# Shaping a minibinder for a Streptomyces metal-binding protein

The target, a metal-binding protein from Streptomyces: MPFPFPAGAVRLAAAGACALALTTLPGCSDGGGGGGDGATEPASRSPASAGTQVTIKDFTFQPASLTVSPGAKVTVVNKDSTTHTLTASKGGSFDTGDIAPGRSATFTAPSTAGDFPYTCTIHPFMKGTLTVE

The starting minibinder, 69 residues long: SWNLIMEEIREKDGKKYFFYLEKDENNNYLLEAYVEKDGKREFLEAEEMFEPEPVPEKMFKGMVKNILQ

Predicted starting complex, target first:
């Protein structure tokens, strides 16, 4: 009886739809439309070393743990065919927003030292940690 | 109703992990993870996908990697 896994019975029914109903922020002003200028950069040959980059591939953040200096610019490269985000789990410290397949985004690391867990908001099982020291 | 699509059983650090990918008739997917410790299976995580995912098997494998890292 103390069977945490119901035998083939996943009571998923319906619950999920509720979360997306919160898309009632059409007034999420398109962030001042900055996206319009997000004209794609030409093939970026970033010299950034692995120490300042996170690659998203196969629904994982690579590396899963990254250490940076306070205020460092971090480049996030999405090599999946699915949209992802890199979003701080707490406090909104950083958020790339949606990164379309094959695209990149940057964010600025916090200026405060510490460990900053993050996730993809589209796929919450995807987790990583940014350490600022 | 939910149909089992994929199942993975892994052992790490003396613990046994169970992962399931299930699909219903509307192409909704459910990913679940359990850990068995000391002969007792405990729920670890579930993820629901109600949007079309073009690569559900790859996403399942990604969840396995994320939990076992």

The site consists mostly of target loops, where two aromatic residues, Phe59 and Phe125, lie near the charged Asp58 and Lys127. The binder meets it with a helix, carrying Met59, Met63 and Asn66, and with its fourth strand, carrying Glu45 and Glu47.

All structures and binding outcomes here are computed, not measured at the bench. Each mutant is made from, and compared with, the best design so far, called the template. Residues belong to the binder unless marked as the target's.

## Mutant 1

What does removing a loop charge with p.Glu53Gln do?

Prediction: Binding is improved. Glu53 grazes target Phe59 and Thr82, whereas Gln53 grazes target His123. The binder shifts, bringing Leu31 and Met49 against target Phe125 and pairing Glu45 with target Lys127, so the benefit may be indirect. This becomes the template.

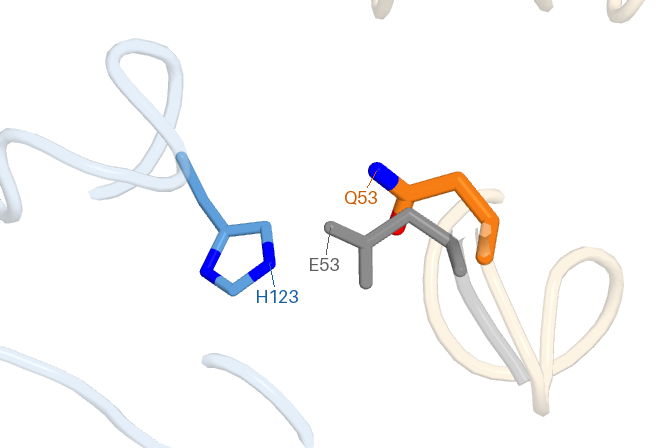
Here p.Glu53Gln is drawn with the old side chain gray, the new one orange and target His123 blue. The close-ups each come from a single predicted structure, whose polar contacts are dashed; a bond that most other predictions lack is treated as absent in the text.

## Mutant 2

How does p.Arg10Lys + p.Gln53His + p.Asn66Pro fare?

Prediction: Binding is greatly reduced, and no reliable complex emerges. In the template, Asn66 hydrogen-bonds to the backbone of target Phe59 and Lys127 and rests against target Phe125. Proline lacks that side-chain amide and disrupts helices, making it the likeliest cause, although the strand and loop substitutions may contribute.

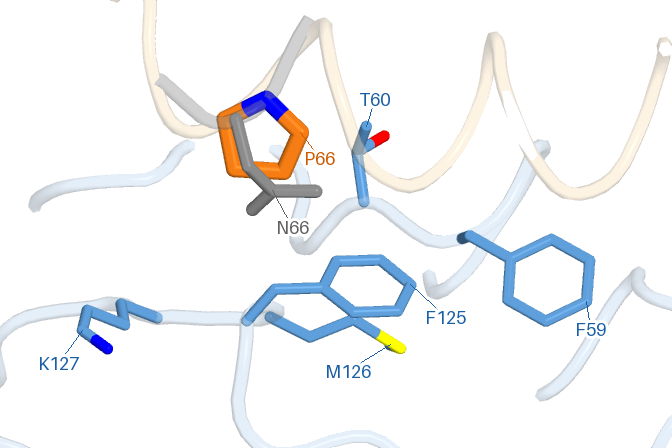
p.Asn66Pro is shown with target Phe59, Phe125 and Lys127.

## Mutant 3

What follows from p.Glu47Ser + p.Met63Phe + p.Asn66Ser?

Prediction: Binding is reduced. Position 47 moves from target Pro124 to target Phe125, which Phe63 contacts just as Met63 does. The short Ser66 loses asparagine's hydrogen bonds, and Lys65 leaves target Asp58 and Thr60. A less firmly anchored helix is a plausible explanation.

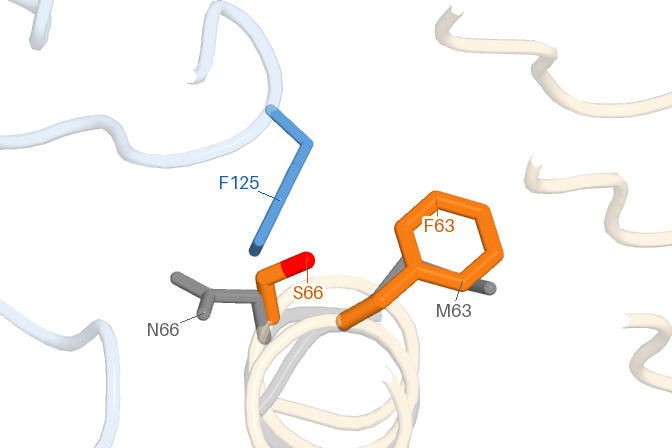
p.Asn66Ser and p.Met63Phe appear beside target Phe125.

## Mutant 4

What happens in the loop with p.Glu51Leu + p.Gln53Glu?

Prediction: The pair improves binding. Glu51 brushes only target Ile122, while leucine also reaches target His123 and Pro124, a patch that may suit a nonpolar side chain. Position 53 loses its light contact, and Glu47 replaces Glu45 as the partner of target Lys127.

This is the new template. With Glu53 restored, Leu51 alone accounts for its predicted advantage over the starting design.

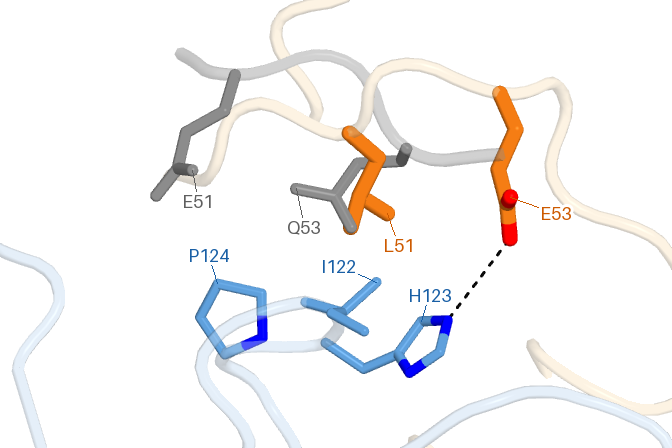
p.Glu51Leu + p.Gln53Glu is shown with target Ile122, His123 and Pro124.

## Mutant 5

Where does p.Glu42Arg + p.Phe43Met + p.Asn66Ser take us?

Prediction: Binding is sharply reduced. Ser66 hydrogen-bonds to the backbone of target Phe125, but no longer bridges target Phe59 and Lys127. That loss may matter, though strand positions 42 and 43, without lasting target contact before or after, could also act through the fold.

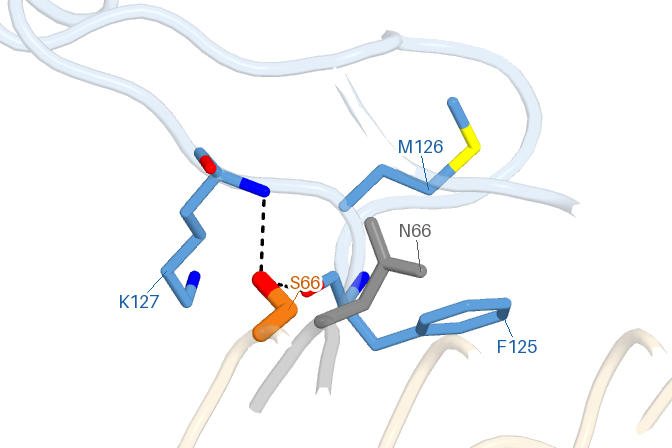
p.Asn66Ser appears with target Phe125, Met126 and Lys127.

## Mutant 6

What would you expect of p.Glu7Lys + p.Glu47Ser + p.Gly62Ser?

Prediction: A large reduction in binding follows. Position 7 stays off the interface, and Ser47 forfeits the salt bridge to target Lys127. In the helix, where Gly62 only skims the surface, serine bonds to the backbone of target Asp58 and presses on target Phe59. Its bulk may displace the helix, since Lys65 loses target Asp58 and Thr60.

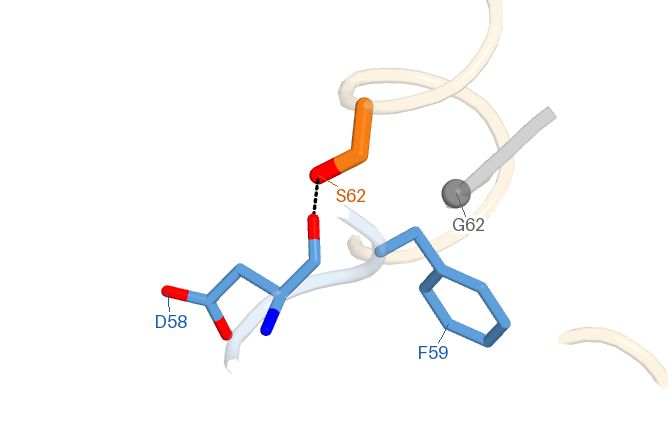
p.Gly62Ser is drawn beside target Asp58 and Phe59.

## Mutant 7

Does p.Phe43Ile alone change anything?

Prediction: Binding is greatly reduced. Neither side chain holds a target contact, yet the binder shifts, parting Glu47 from target Lys127 and Met49 from target Phe125. New contacts, including Leu31 and Glu45 with that same ring, do not compensate. Phe43 may support the fold that positions the fourth strand, which would also fit mutant 5.

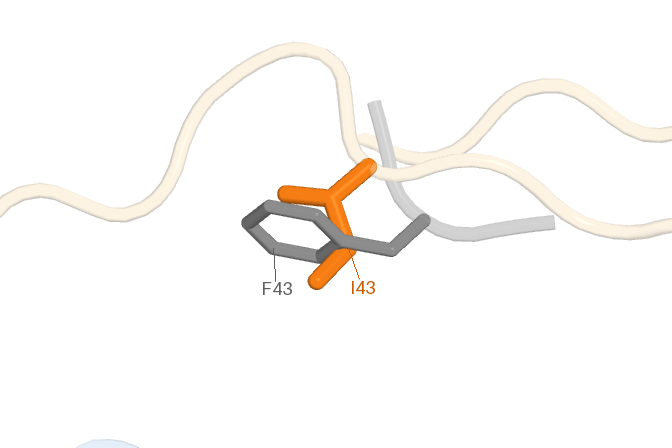
p.Phe43Ile is shown with no target residue near enough to draw.

## Mutant 8

How about replacing two strand tyrosines, with p.Tyr20Ile + p.Tyr34Phe?

Prediction: Binding is essentially unchanged. Both tyrosines lie against target Phe5, and neither replacement keeps that contact, suggesting that it contributes little. The template stays.

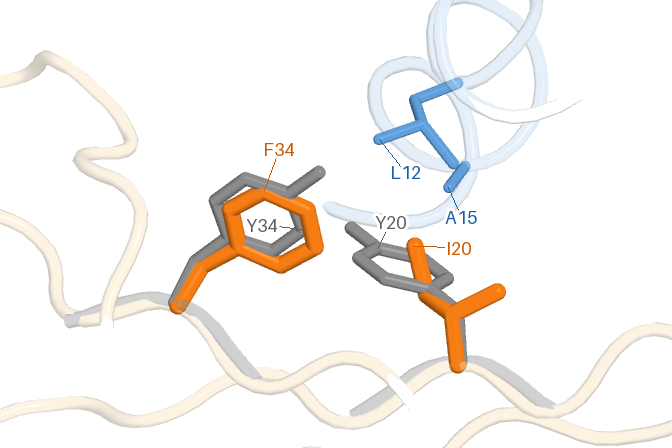
p.Tyr20Ile + p.Tyr34Phe appears with target Leu12 and Ala15.

## Mutant 9

And what of p.Tyr20Ile by itself?

Prediction: Again, binding is about unchanged, although position 20 lets go of target Phe5. Comparison with mutant 8 suggests that the Tyr34 hydroxyl is dispensable too. The template keeps both tyrosines.

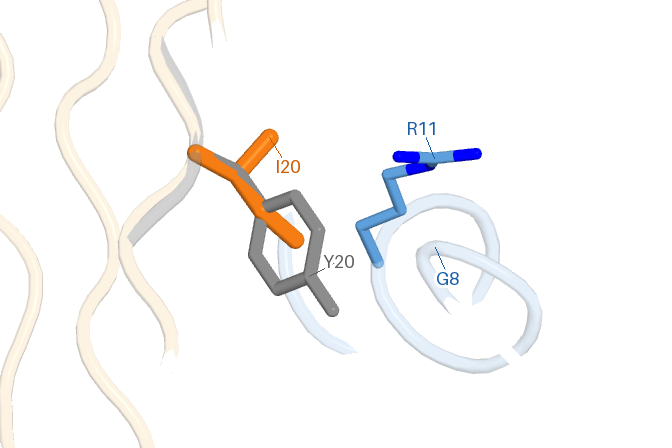
p.Tyr20Ile is shown with target Gly8 and Arg11.

## Mutant 10

What comes of p.Tyr34Phe + p.Asn66Ala?

Prediction: Binding is severely reduced, and the binder cannot be placed with confidence. Because p.Tyr34Phe is tolerated in mutant 8, suspicion falls on Ala66, whose methyl group cannot reproduce asparagine's hydrogen bonds to the target backbone.

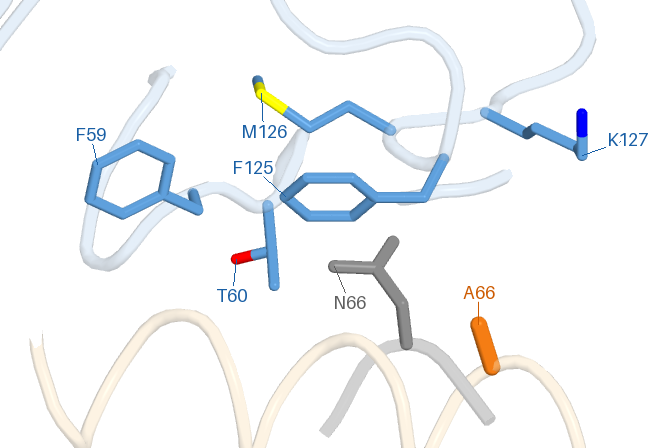
p.Asn66Ala is drawn among target Phe59, Phe125 and Lys127.

## Mutant 11

How does the binder respond to p.Glu25Lys + p.Asn27Gly + p.Pro56Asp?

Prediction: Binding is improved. Loop positions 25 and 56 and strand position 27 make no lasting target contact before or after, and Met59 loses target His123, so the contacts do not explain the gain. Altered backbone preferences are one possibility. All three substitutions enter the template, with none singled out.

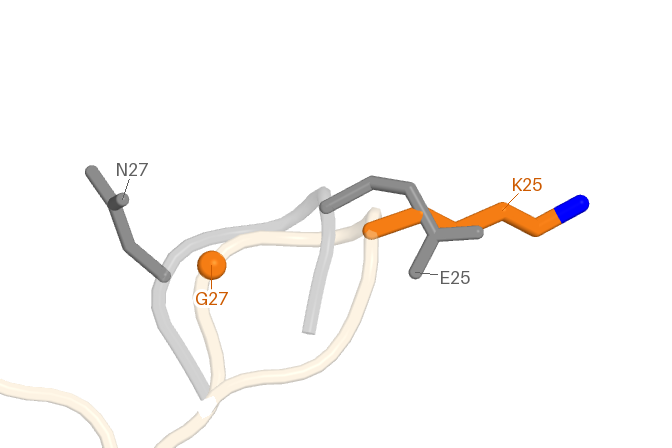
p.Glu25Lys and p.Asn27Gly are shown with no target residue within drawing range.

## Mutant 12

What is the effect of p.Arg41Gln + p.Lys58Asp?

Prediction: Binding remains about unchanged. Strand position 41 gives up faint contacts with target Phe3, Pro4 and Pro6. In the helix, the shorter aspartate only grazes target Phe59, where lysine rests against it. These contacts appear peripheral, and neither substitution is kept.

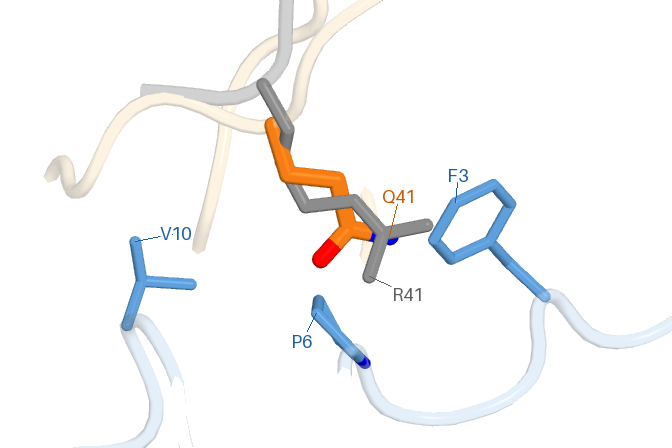
p.Arg41Gln appears with target Phe3, Pro6 and Val10.

## Mutant 13

What does p.Lys58Thr do at that helix position?

Prediction: It leaves binding roughly unchanged. Threonine retains contact with target Phe59 and adds target Asp58. With positive, negative and neutral residues all tolerated, charge here seems unimportant. The template keeps lysine.

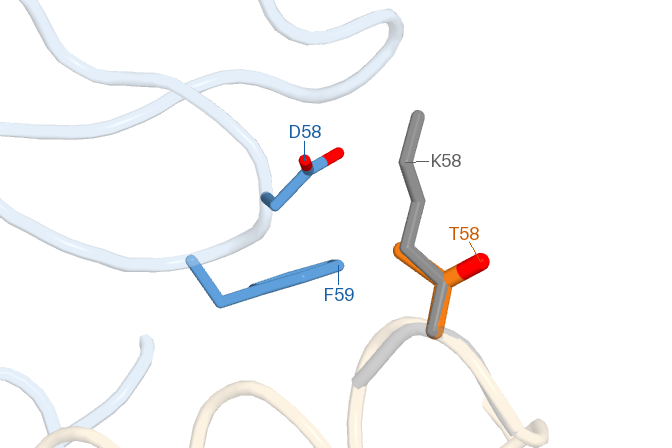
p.Lys58Thr is drawn beside target Asp58 and Phe59.

## Mutant 14

How does p.Glu7Gln + p.Glu53Asp compare?

Prediction: Binding is effectively unchanged, and the template stands. Position 7 remains off the interface. Glu53 hydrogen-bonds to target His123 in this template, whereas Asp53 merely brushes target Thr82. A new salt bridge from Lys58 to target Asp58 might offset that loss, or the bond may matter little.

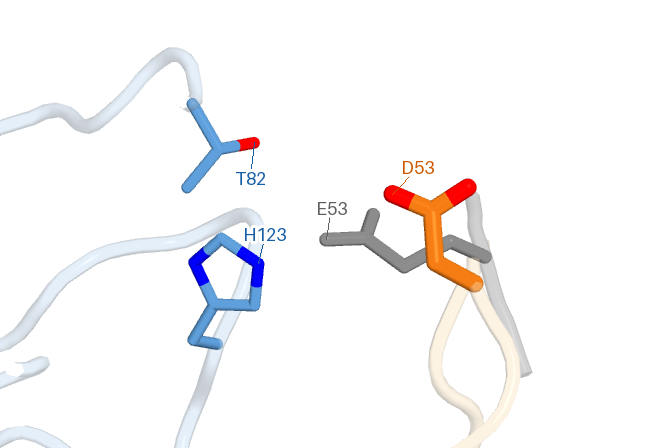
p.Glu53Asp is shown with target Thr82 and His123.

## Mutant 15

What happens with p.Phe18Leu + p.Met63Arg?

Prediction: Binding is strongly reduced, with no dependable bound arrangement. Met63 offers target Phe125 a nonpolar surface, and arginine would probably bury a charge there. Phe18 has no lasting target contact, but replacing it could disturb the binder's sheet, so the blame cannot be apportioned.

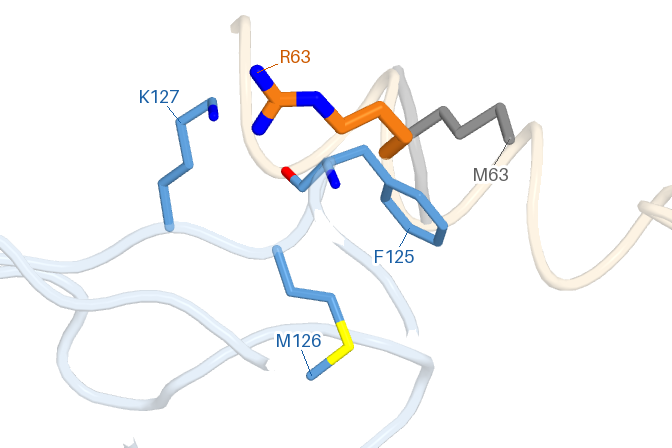
p.Met63Arg appears beside target Phe125, Met126 and Lys127.

## Mutant 16

What does p.Glu53Asp do on its own?

Prediction: Binding is about unchanged. The hydrogen bond to target His123 disappears with no new contact to replace it, suggesting that it is worth little. Glu53 stays in the template.

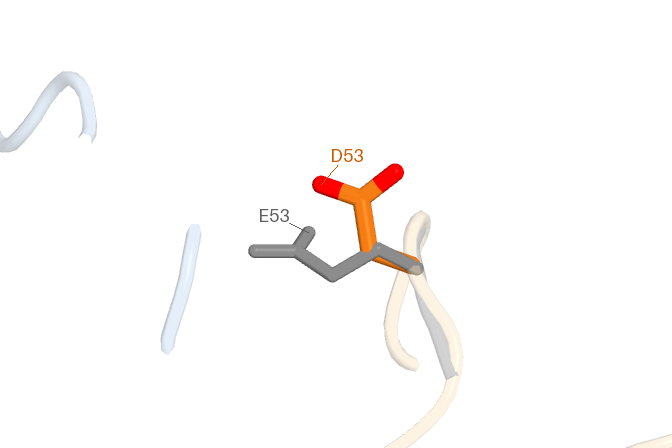
p.Glu53Asp is shown without any target residue close enough to draw.

## Mutant 17

Where does p.Glu47Lys + p.Met49Leu + p.Asn66Val lead?

Prediction: Binding is greatly reduced, and no trustworthy complex results. Lys47 could repel target Lys127, the glutamate's salt-bridge partner, while Leu49 reshapes a contact with target Phe125. Val66 cannot make asparagine's hydrogen bonds. Any of these may contribute.

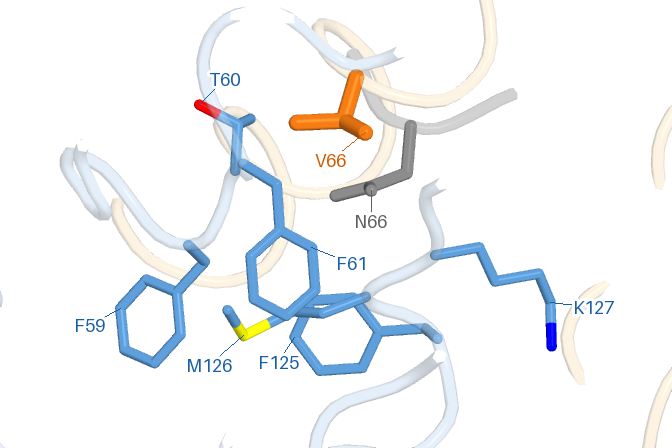
p.Asn66Val is drawn among target Phe59, Phe125 and Lys127.

## Mutant 18

What do you expect from p.Glu32Leu + p.Gly62Phe + p.Gln69Trp?

Prediction: Together they reduce binding by a wide margin. Strand position 32 stays off the interface. Phe62 presses on target Asp58 and Phe59 while Lys65 loses target Thr60, suggesting crowding as with Ser62. The terminal Trp69 also loses glutamine's bond to the backbone of target Lys127 and loosens the contact with target Ala64.

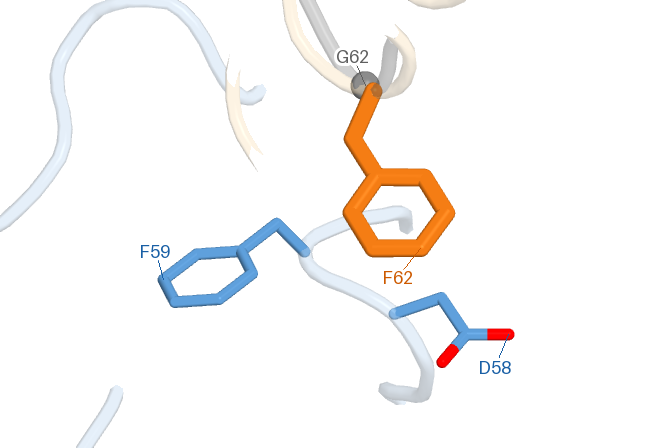
p.Gly62Phe appears beside target Asp58 and Phe59.

## What this target wants

The best design overall is mutant 11: SWNLIMEEIREKDGKKYFFYLEKDKNGNYLLEAYVEKDGKREFLEAEEMFLPEPVDEKMFKGMVKNILQ

It carries p.Glu25Lys + p.Asn27Gly + p.Glu51Leu + p.Pro56Asp. Its predicted binding is greatly improved over the start, and its interface is modelled with confidence.

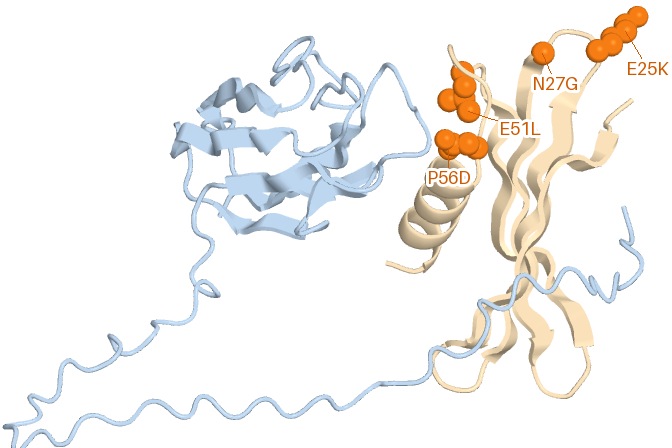
The final complex shows the target in pale blue, the binder in pale orange and side chains that differ from the start as orange spheres.

The predictions favor nonpolar cover for the target's two aromatic rings: Met49, Leu51, Met59 and Met63 around target Phe125, with Met59 also reaching target Phe59. They favor asparagine at 66, whose amide bridges the backbone of target Phe59 and Lys127. Every mutant lacking it fares worse, although none changes it alone. Around this center, Glu47 pairs with target Lys127, Lys65 pairs with target Asp58, and Gln69 bonds to the target backbone.

Positions 20, 53 and 58 appear tolerant. The predictions argue against a side chain at Gly62, a charge at 63 or loss of the acid at 47, though that evidence comes from combined substitutions. They also favor keeping Phe43, a residue that seems to support the interface without being part of it.